Editing a minibinder against a DUF6934 family protein from Pedobacter

Target sequence: MHHSDINKVFSTLLFLALAFLDSNNHLTIGIDGSNDLRARLYHRMFKHNRVYLDDYFLAIGVDWYVRIFRSGQYEAHEDGNPYSKPRPELFDYERENRDLYR

Starting binder: QREARDLRSGPGNHYFLKRRSGVSAEDAVAELDRQLLAVAPKVAPLEGLSYREAARRRRRANRRALRRLPNVVWLDPF

In silico complex, binder last:
């Protein structure tokens, strides 16, 4: 099973996700792209299904980042905690591979 | 001004699917942003850790924090 099977699996999952959310419209489905391989896979699958996603869903991507000075110290929030900030945005189908949601 | 750079907390991202509804896309993103900031991990300075080790701890903390988001069902198809 290879690329064509993966496309069929993902399309089926989107159909099932739509049915699920139609019955549970207060819920959100989360998908964990926690490594580079998964992030690239999910980005490709989202691009392949763009029309379907645009028609029926709101797709949102989230990065997390931290600022580190050359000294090794983290930048802190106003309350003194380290700056670890999420960046949610509508899914950007045009992101390049090195700029994927990673 | 000190030189700095922005580093992702770890390899991999998170994706969310919501049902398209009467709520604007902008409002949906803003609400998720508020929820994410509310659960965002607080991390003490990483004394004695290498850069790579610090990144790994940050990734685990971020994943752990996301478990606390309300009304999210996690799907792991692969």
């Amino acid at each position: 099973m290879h690329h064509s099977d993966i496309n069929k699996v993902f399309s089926t999952l989107l159909f099932l996700a739509l049915a699920f959310l139609d019955s549970n419209n207060h819920l959100t489905i989360g998908i964990d792209g926690s490594n580079d391989l998964r992030a690239r896979l999910y980005h490709r699958m989202f691009k392949h299904n763009r029309v379907y996603l645009d028609d029926y869903f709101l797709a949102i991507g989230v990065d997390w980042y931290v600022r580190i000075f050359r000294s090794g110290q983290y930048e802190a929030h106003e309350d003194g905690n380290p700056y670890s900030k999420p960046r949610p945005e509508l899914f950007d189908y045009e992101r390049e591979n090195r700029d994927l949601y990673r | 001004q000190r030189e700095a750079r922005d580093l992702r907390s770890g390899p991999g991202n998170h994706y969310f699917l919501k049902r398209r509804s009467g709520v604007s896309a902008e409002d949906a993103v803003a609400e998720l942003d508020r929820q994410l900031l509310a659960v965002a991990p607080k991390v003490a300075p990483l004394e004695g850790l290498s850069y790579r080790e610090a990144a790994r701890r940050r990734r685990r903390a971020n994943r752990r924090a996301l478990r606390r988001l309300p009304n999210v069902v996690w799907l792991d198809p692969f």

All structures and outcomes here come from computed predictions, not from measurements.

The first mutant carried two binder edits, Glu3→Asp and Lys18→Arg. Glu3 had formed a salt bridge with the target's Arg70, and Lys18 a hydrogen bond with its Thr28. The substitutions were predicted to be neutral for affinity, so the starting design remained the baseline. Both side-chain bonds disappeared, but both positions kept their backbone hydrogen bonds, which may have mattered more.

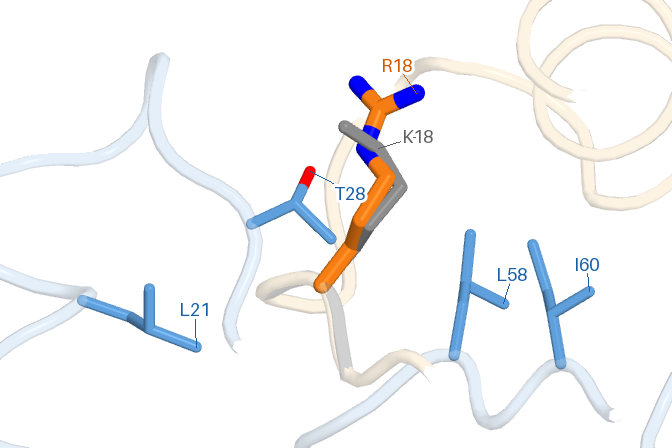
Lys18→Arg near target Thr28, Leu58 and Ile60, with the old side chain gray, the new one orange and target residues blue. Each close-up shows one of several predicted models, with close polar atoms joined by dashes; the text counts only contacts that most of the models share.

The next mutant combined Glu3→Asp with Gly12→Gln and His14→Thr. Loop residue Gly12 had only grazed the target, while His14, on the second strand, hydrogen-bonded to target Asp32. The modelled interaction roughly matched the baseline's, and nothing was kept. Gln12 reached the target's Gly61, Val62 and Arg95, and Thr14 traded Asp32 for packing on Val62, so gains and losses may have cancelled.

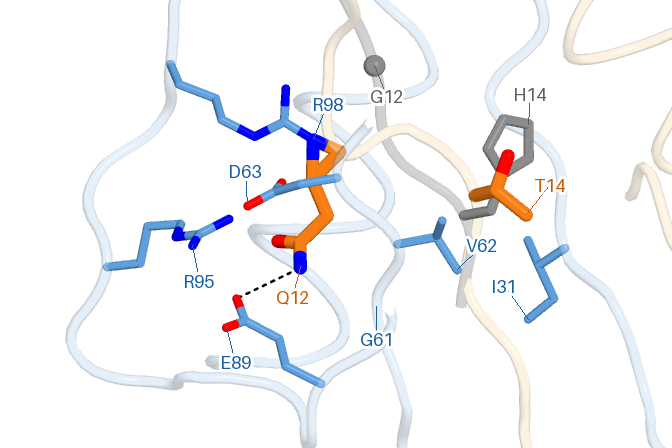
Gly12→Gln and His14→Thr near target Gly61, Val62 and Arg95, with the old binder laid onto the new pose.

Gly12→Gln then came with Tyr15→Phe and Val43→Leu. Tyr15 had rested against the target's Ile31, Tyr42, Phe46 and Phe91, while Val43 scarcely reached its Pro82. These edits strengthened predicted binding, and all three entered the baseline. Gln12 hydrogen-bonded to target Glu89, and Phe15 kept the same greasy neighbors without a hydroxyl. Leu43 packed on target Pro82 and Ser84 and made a backbone bond to Pro82. Better-seated loops may have helped, though no edit could be credited alone.

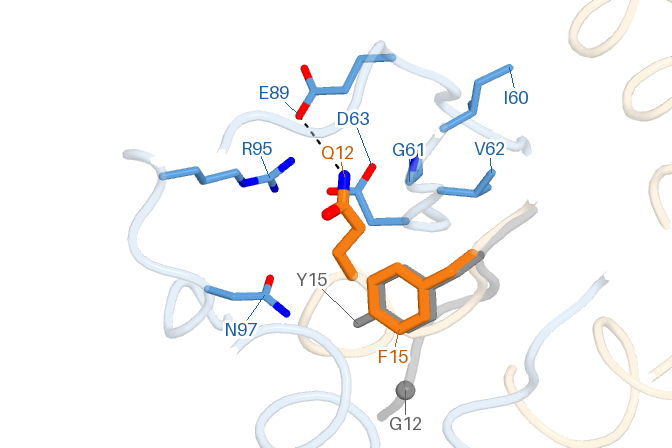
Tyr15→Phe and Gly12→Gln near target Val62, Asp63, Glu89 and Asn97.

Pro11→Tyr, Gln12→Glu and His14→Tyr followed. On the target, Pro11 had touched Asp36 and Asn97, Gln12 had bonded to Glu89, and His14 to Asp32 and Trp64. According to the prediction, this mutant bound much like the baseline, which stayed. Tyr11 reached the target helix around Arg40, but Tyr14 lost the side-chain hydrogen bonds. Glu12 formed a salt bridge with target Arg95 while sitting near the like-charged Glu89, probably a mixed blessing.

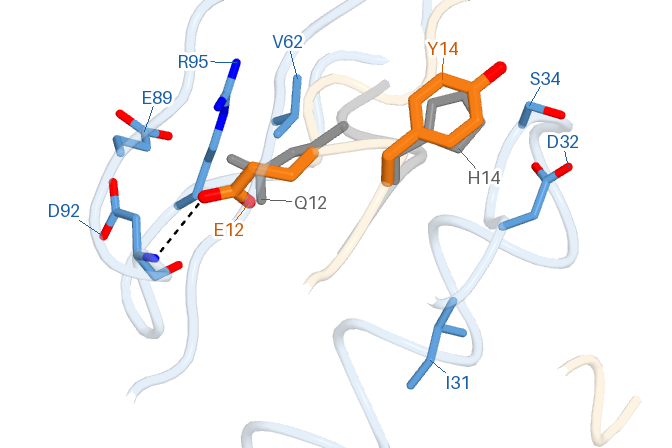
Gln12→Glu and His14→Tyr near target Asp32, Glu89 and Arg95.

Another mutant paired Glu3→Asp with Ala25→Pro. Glu3 had a backbone bond to target Arg70, and Ala25, in the first helix, touched target Leu90. The predicted outcome was essentially no change in affinity, and neither edit was adopted. Asp3 preserved the bond, and Pro25 added target Leu58 to its packing, apparently too small a difference to matter.

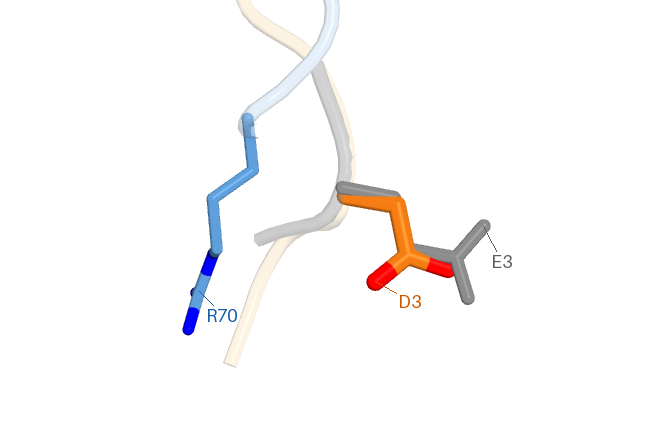
Glu3→Asp beside target Arg70.

Next came Glu3→Tyr, Leu17→Tyr and Arg20→Gln. Besides Glu3's link to Arg70, the target contacts at stake were Leu17's with Phe46, Phe57 and Ala59, and Arg20's with Asp54, Tyr56 and Phe57. The substitutions reduced predicted affinity and were dropped. Tyr3 moved to target Arg67 and Phe69, Tyr17 switched its backbone partner from Ile29 to Leu58, and Gln20 bonded to Asn25 instead. The strand seemed to have shifted, perhaps because tyrosine was too bulky for leucine's hydrophobic niche.

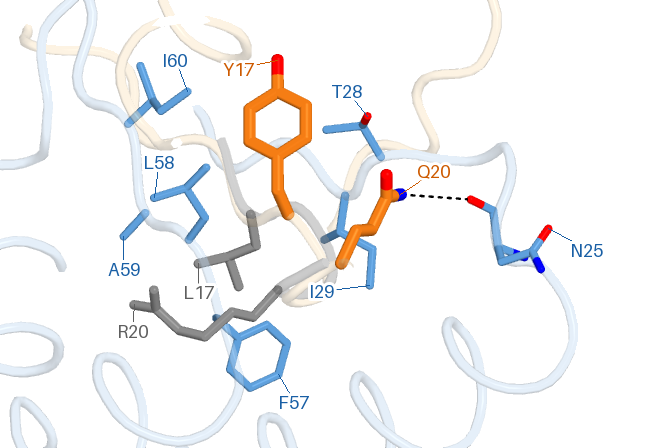
Leu17→Tyr and Arg20→Gln near target Asn25, Ile29, Phe57 and Leu58.

His14→Thr returned alongside Arg58→Met. His14 had bonded to target Asp32 and Trp64, while Arg58, in the second helix, only brushed target Val66. With these edits the modelled interaction was stronger, and this became the baseline. Thr14 kept a bond to Trp64 and packed on target Val62, and Met58 settled against target Tyr65 and Val66. Threonine suits strands, and uncharged methionine suits a hydrophobic surface, so either or both could have helped.

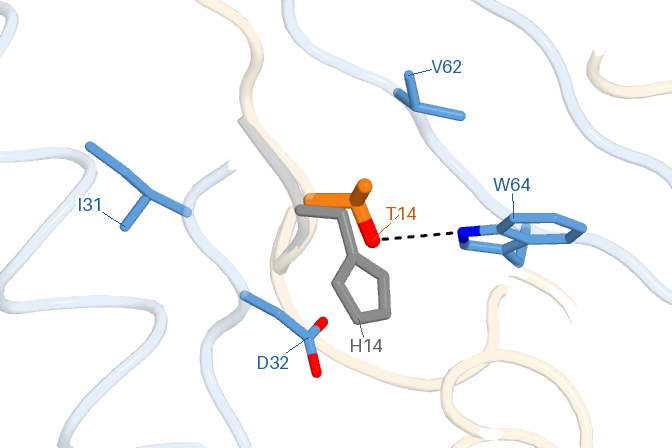
His14→Thr near target Asp32, Val62 and Trp64.

Glu3→Asp was then combined with Leu46→Val and Tyr51→Trp. On the target, Glu3 had touched Arg70, Leu46 had reached Val66, Tyr74 and Pro82, and Tyr51 had leaned on Tyr101. The edits weakened predicted binding and were discarded. Asp3 gained a salt bridge to Arg70 and Trp51 added target Ile68, but Val46 made no lasting contact. The shorter side chain's lost reach was the likeliest cost.

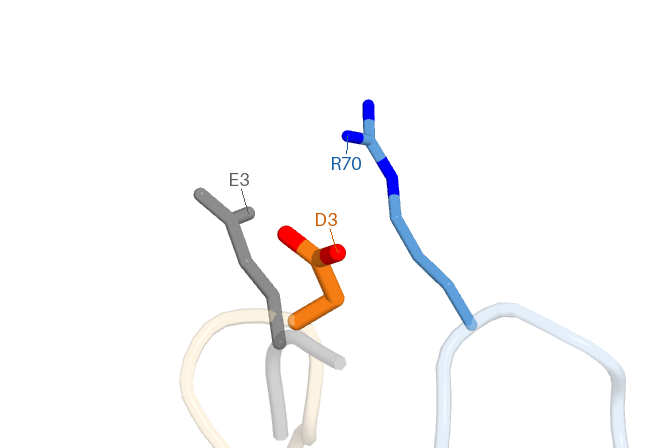
Glu3→Asp with target Arg70.

The following mutant carried Pro11→Ile and Leu46→His. Pro11 had lain against target Asp36, Ala39, Arg40 and Asn97, and Leu46 on the patch around Tyr74. It was predicted to bind worse, so the baseline held. Ile11 kept most of proline's neighbors, whereas the more polar His46 hardly met the target. Together with the valine result, this suggested that position 46 needed leucine's greasy reach, although neither edit was tested alone.

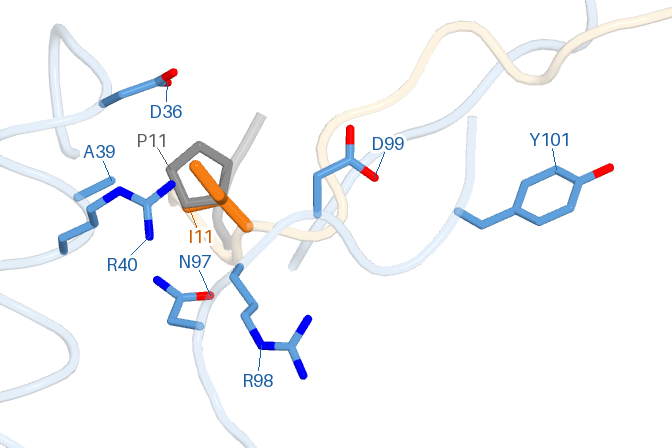
Pro11→Ile near target Asp36, Arg40, Asn97 and Arg98.

Leu32→Phe and Asn62→Glu changed both binder helices. Leu32 had packed on target Ile60, while Asn62 touched target Trp64 and bonded to Ser84. The prediction was a loss of affinity, and the pair was left behind. Both new residues kept those contacts, leaving the result without a direct explanation. Elsewhere, binder Thr14 lost its side-chain hold on target Val62 and Trp64.

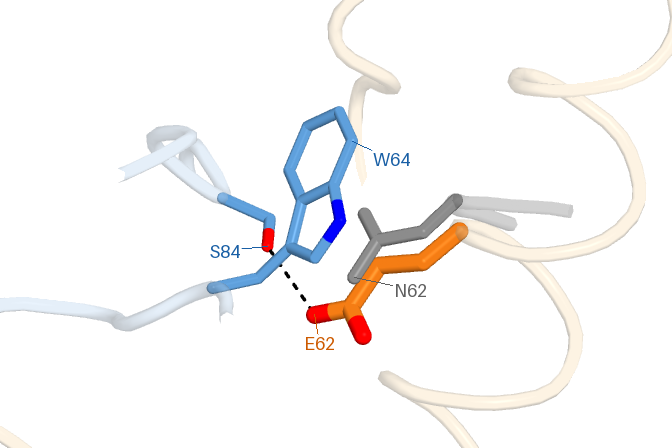
Asn62→Glu beside target Trp64 and Ser84.

Leu37→Val, Leu75→Ser and Phe78→Tyr came next. On the target, Leu37 had touched Pro86, Leu75 had touched Ile29, and the terminal Phe78 had nestled among Ile6, Val9, Leu41 and Tyr42. The substitutions were about neutral for predicted affinity and were not retained. Val37 and Ser75 gave up packing, though Ser75 kept its backbone bond. Tyr78 added target Met1, Phe10 and a hydrogen bond to the Ile6 backbone, possibly compensating.

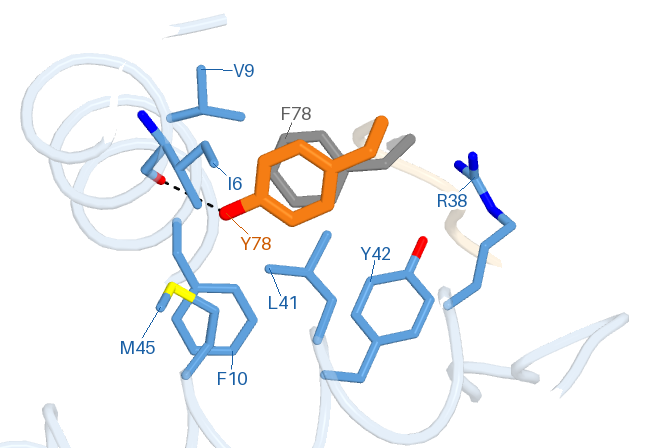
Phe78→Tyr among target Ile6, Val9, Phe10, Leu41 and Tyr42.

Another mutant carried Leu7→Met, Phe15→Pro and Leu36→Asn. Leu7 had touched target Ile68, Phe15 had filled the aromatic cluster around target Phe46, and Leu36 had covered target Val62, Trp64, Pro86 and Pro88. Its modelled interaction was weaker than the baseline's, and it was set aside. Met7 still packed, but Pro15 lost Tyr42 and His43, and Asn36 lost Val62 and Pro88. Proline fits strands poorly and asparagine is polar, so either could have been responsible.

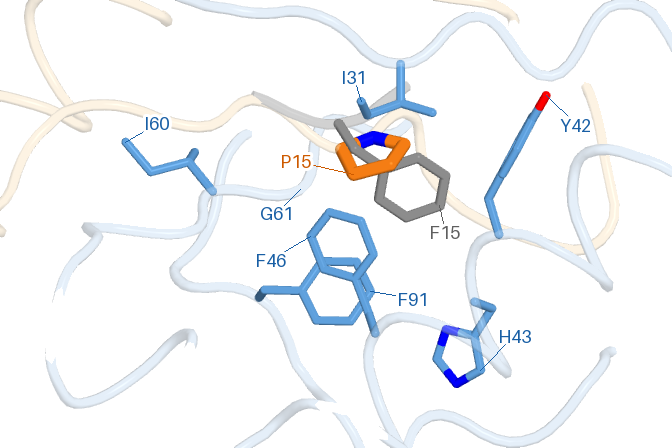
Phe15→Pro near target Ile31, Tyr42, His43, Phe46 and Phe91.

Gln12→Arg was tried with Arg59→Asn and Arg63→Phe. Gln12 had bonded to target Asp63 and Glu89, while Arg59 and Arg63 formed salt bridges with target Asp36 and Asp32, respectively. The edits left predicted binding about as it was, and the baseline stood. Arg12 formed salt bridges with both of glutamine's acidic partners but sat near target Arg95. Asn59 lost contact, and Phe63 only packed. Binder Arg67 took over the Asp32 bridge, perhaps cushioning the change.

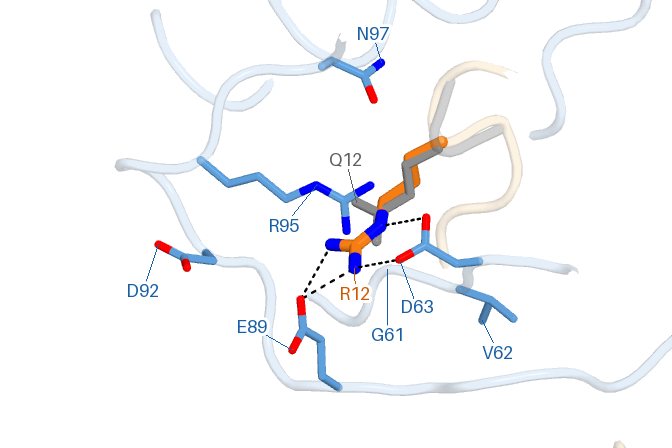
Gln12→Arg near target Asp63, Glu89 and Arg95.

Asp6→Glu was paired with Lys18→Arg. Asp6 had formed salt bridges with target Arg67 and Arg87, and Lys18 had touched target Thr28, Leu58 and Ile60. The prediction put this mutant below the baseline, so it was not kept. Glu6 lost both bridges despite having the same charge, and Arg18 lost the Thr28 hydrogen bond and some packing. Since Arg18 had been tolerated earlier, the longer acid at position 6 was the likelier cause.

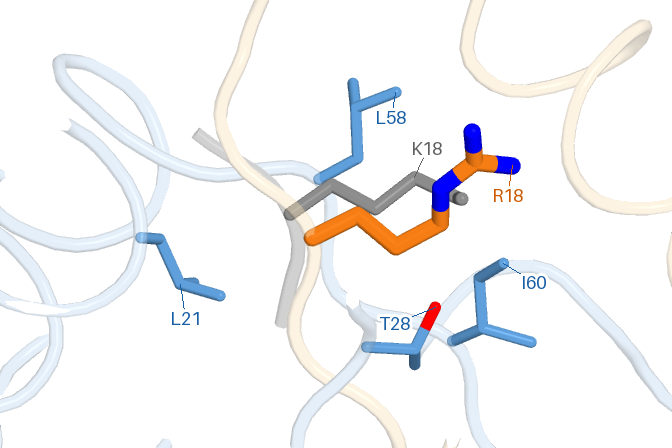
Lys18→Arg near target Leu21, Thr28, Leu58 and Ile60.

Arg8→His, Phe15→Gln and Phe16→Ile followed. On the target, Arg8 had touched Asp63 and Tyr65, Phe15 the aromatic cluster, and Phe16 had covered Thr28, Gly30 and Val62. The predicted outcome was lower affinity, and the baseline remained. His8 hydrogen-bonded to Asp63, but Gln15 lost target Tyr42 and His43, and Ile16 kept only its backbone pairing. Removing neighboring rings probably stripped too much packing from the strand.

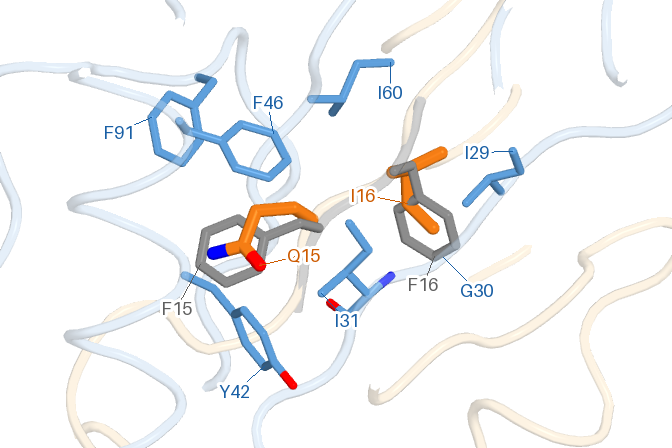
Phe15→Gln and Phe16→Ile near target Gly30, Tyr42, Phe46 and Phe91.

Arg8→Tyr came with Leu32→Tyr. Arg8 had sat near the like-charged target Arg95, and Leu32 against target Ile60. The substitutions were predicted to be roughly neutral and were not adopted. Tyr8 removed that charge pairing and bonded to target Arg87. Tyr32 bonded to target Thr28 while binder Lys18 lost its own bond there, suggesting an exchange with little net gain.

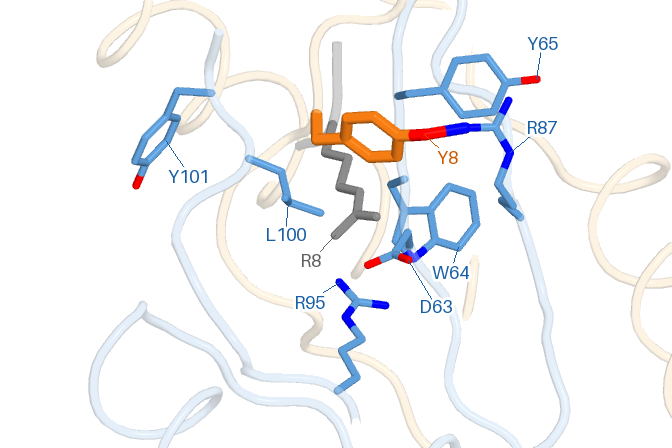
Arg8→Tyr near target Asp63, Tyr65, Arg87 and Leu100.

The best design carried Gly12→Gln, His14→Thr, Tyr15→Phe, Val43→Leu and Arg58→Met. It was predicted to bind far better than the start, with a confidently modelled interface.

Final binder: QREARDLRSGPQNTFFLKRRSGVSAEDAVAELDRQLLAVAPKLAPLEGLSYREAARRMRRANRRALRRLPNVVWLDPF

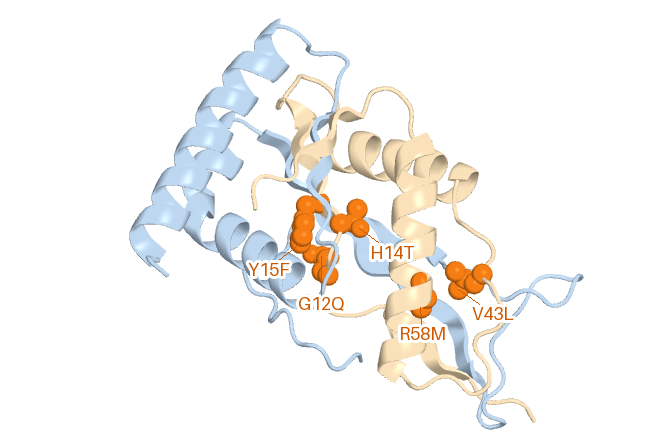
The whole final complex, with the target pale blue, the binder pale orange and side chains that differ from the start as orange spheres.

The predictions favored a binder whose strands paired with the target's through backbone hydrogen bonds, around binder positions 5 to 7, 14 to 18 and 73 to 75. On the central strand, they favored threonine at 14, aromatic rings at 15 and 16, and leucine at 17, with 15 and 17 facing the hydrophobic surface around target Phe46. Nonpolar side chains suited binder positions 36, 43, 46 and 58, which covered the target from Val62 to Val66 and from Pro82 to Pro88, and a ring at 78 rested against target Leu41 and Tyr42.

Among polar residues, the models favored a short acid at binder position 6 for target Arg67 and Arg87, and arginine at 20 for the backbone near target Phe57. Glutamine suited the mixed charges around position 12, though charged replacements were tolerated. The changes to avoid, with the caveat that each came with other edits, were proline or glutamine at 15, a smaller or polar residue at 36 or 46, glutamate at 6, and tyrosine at 17.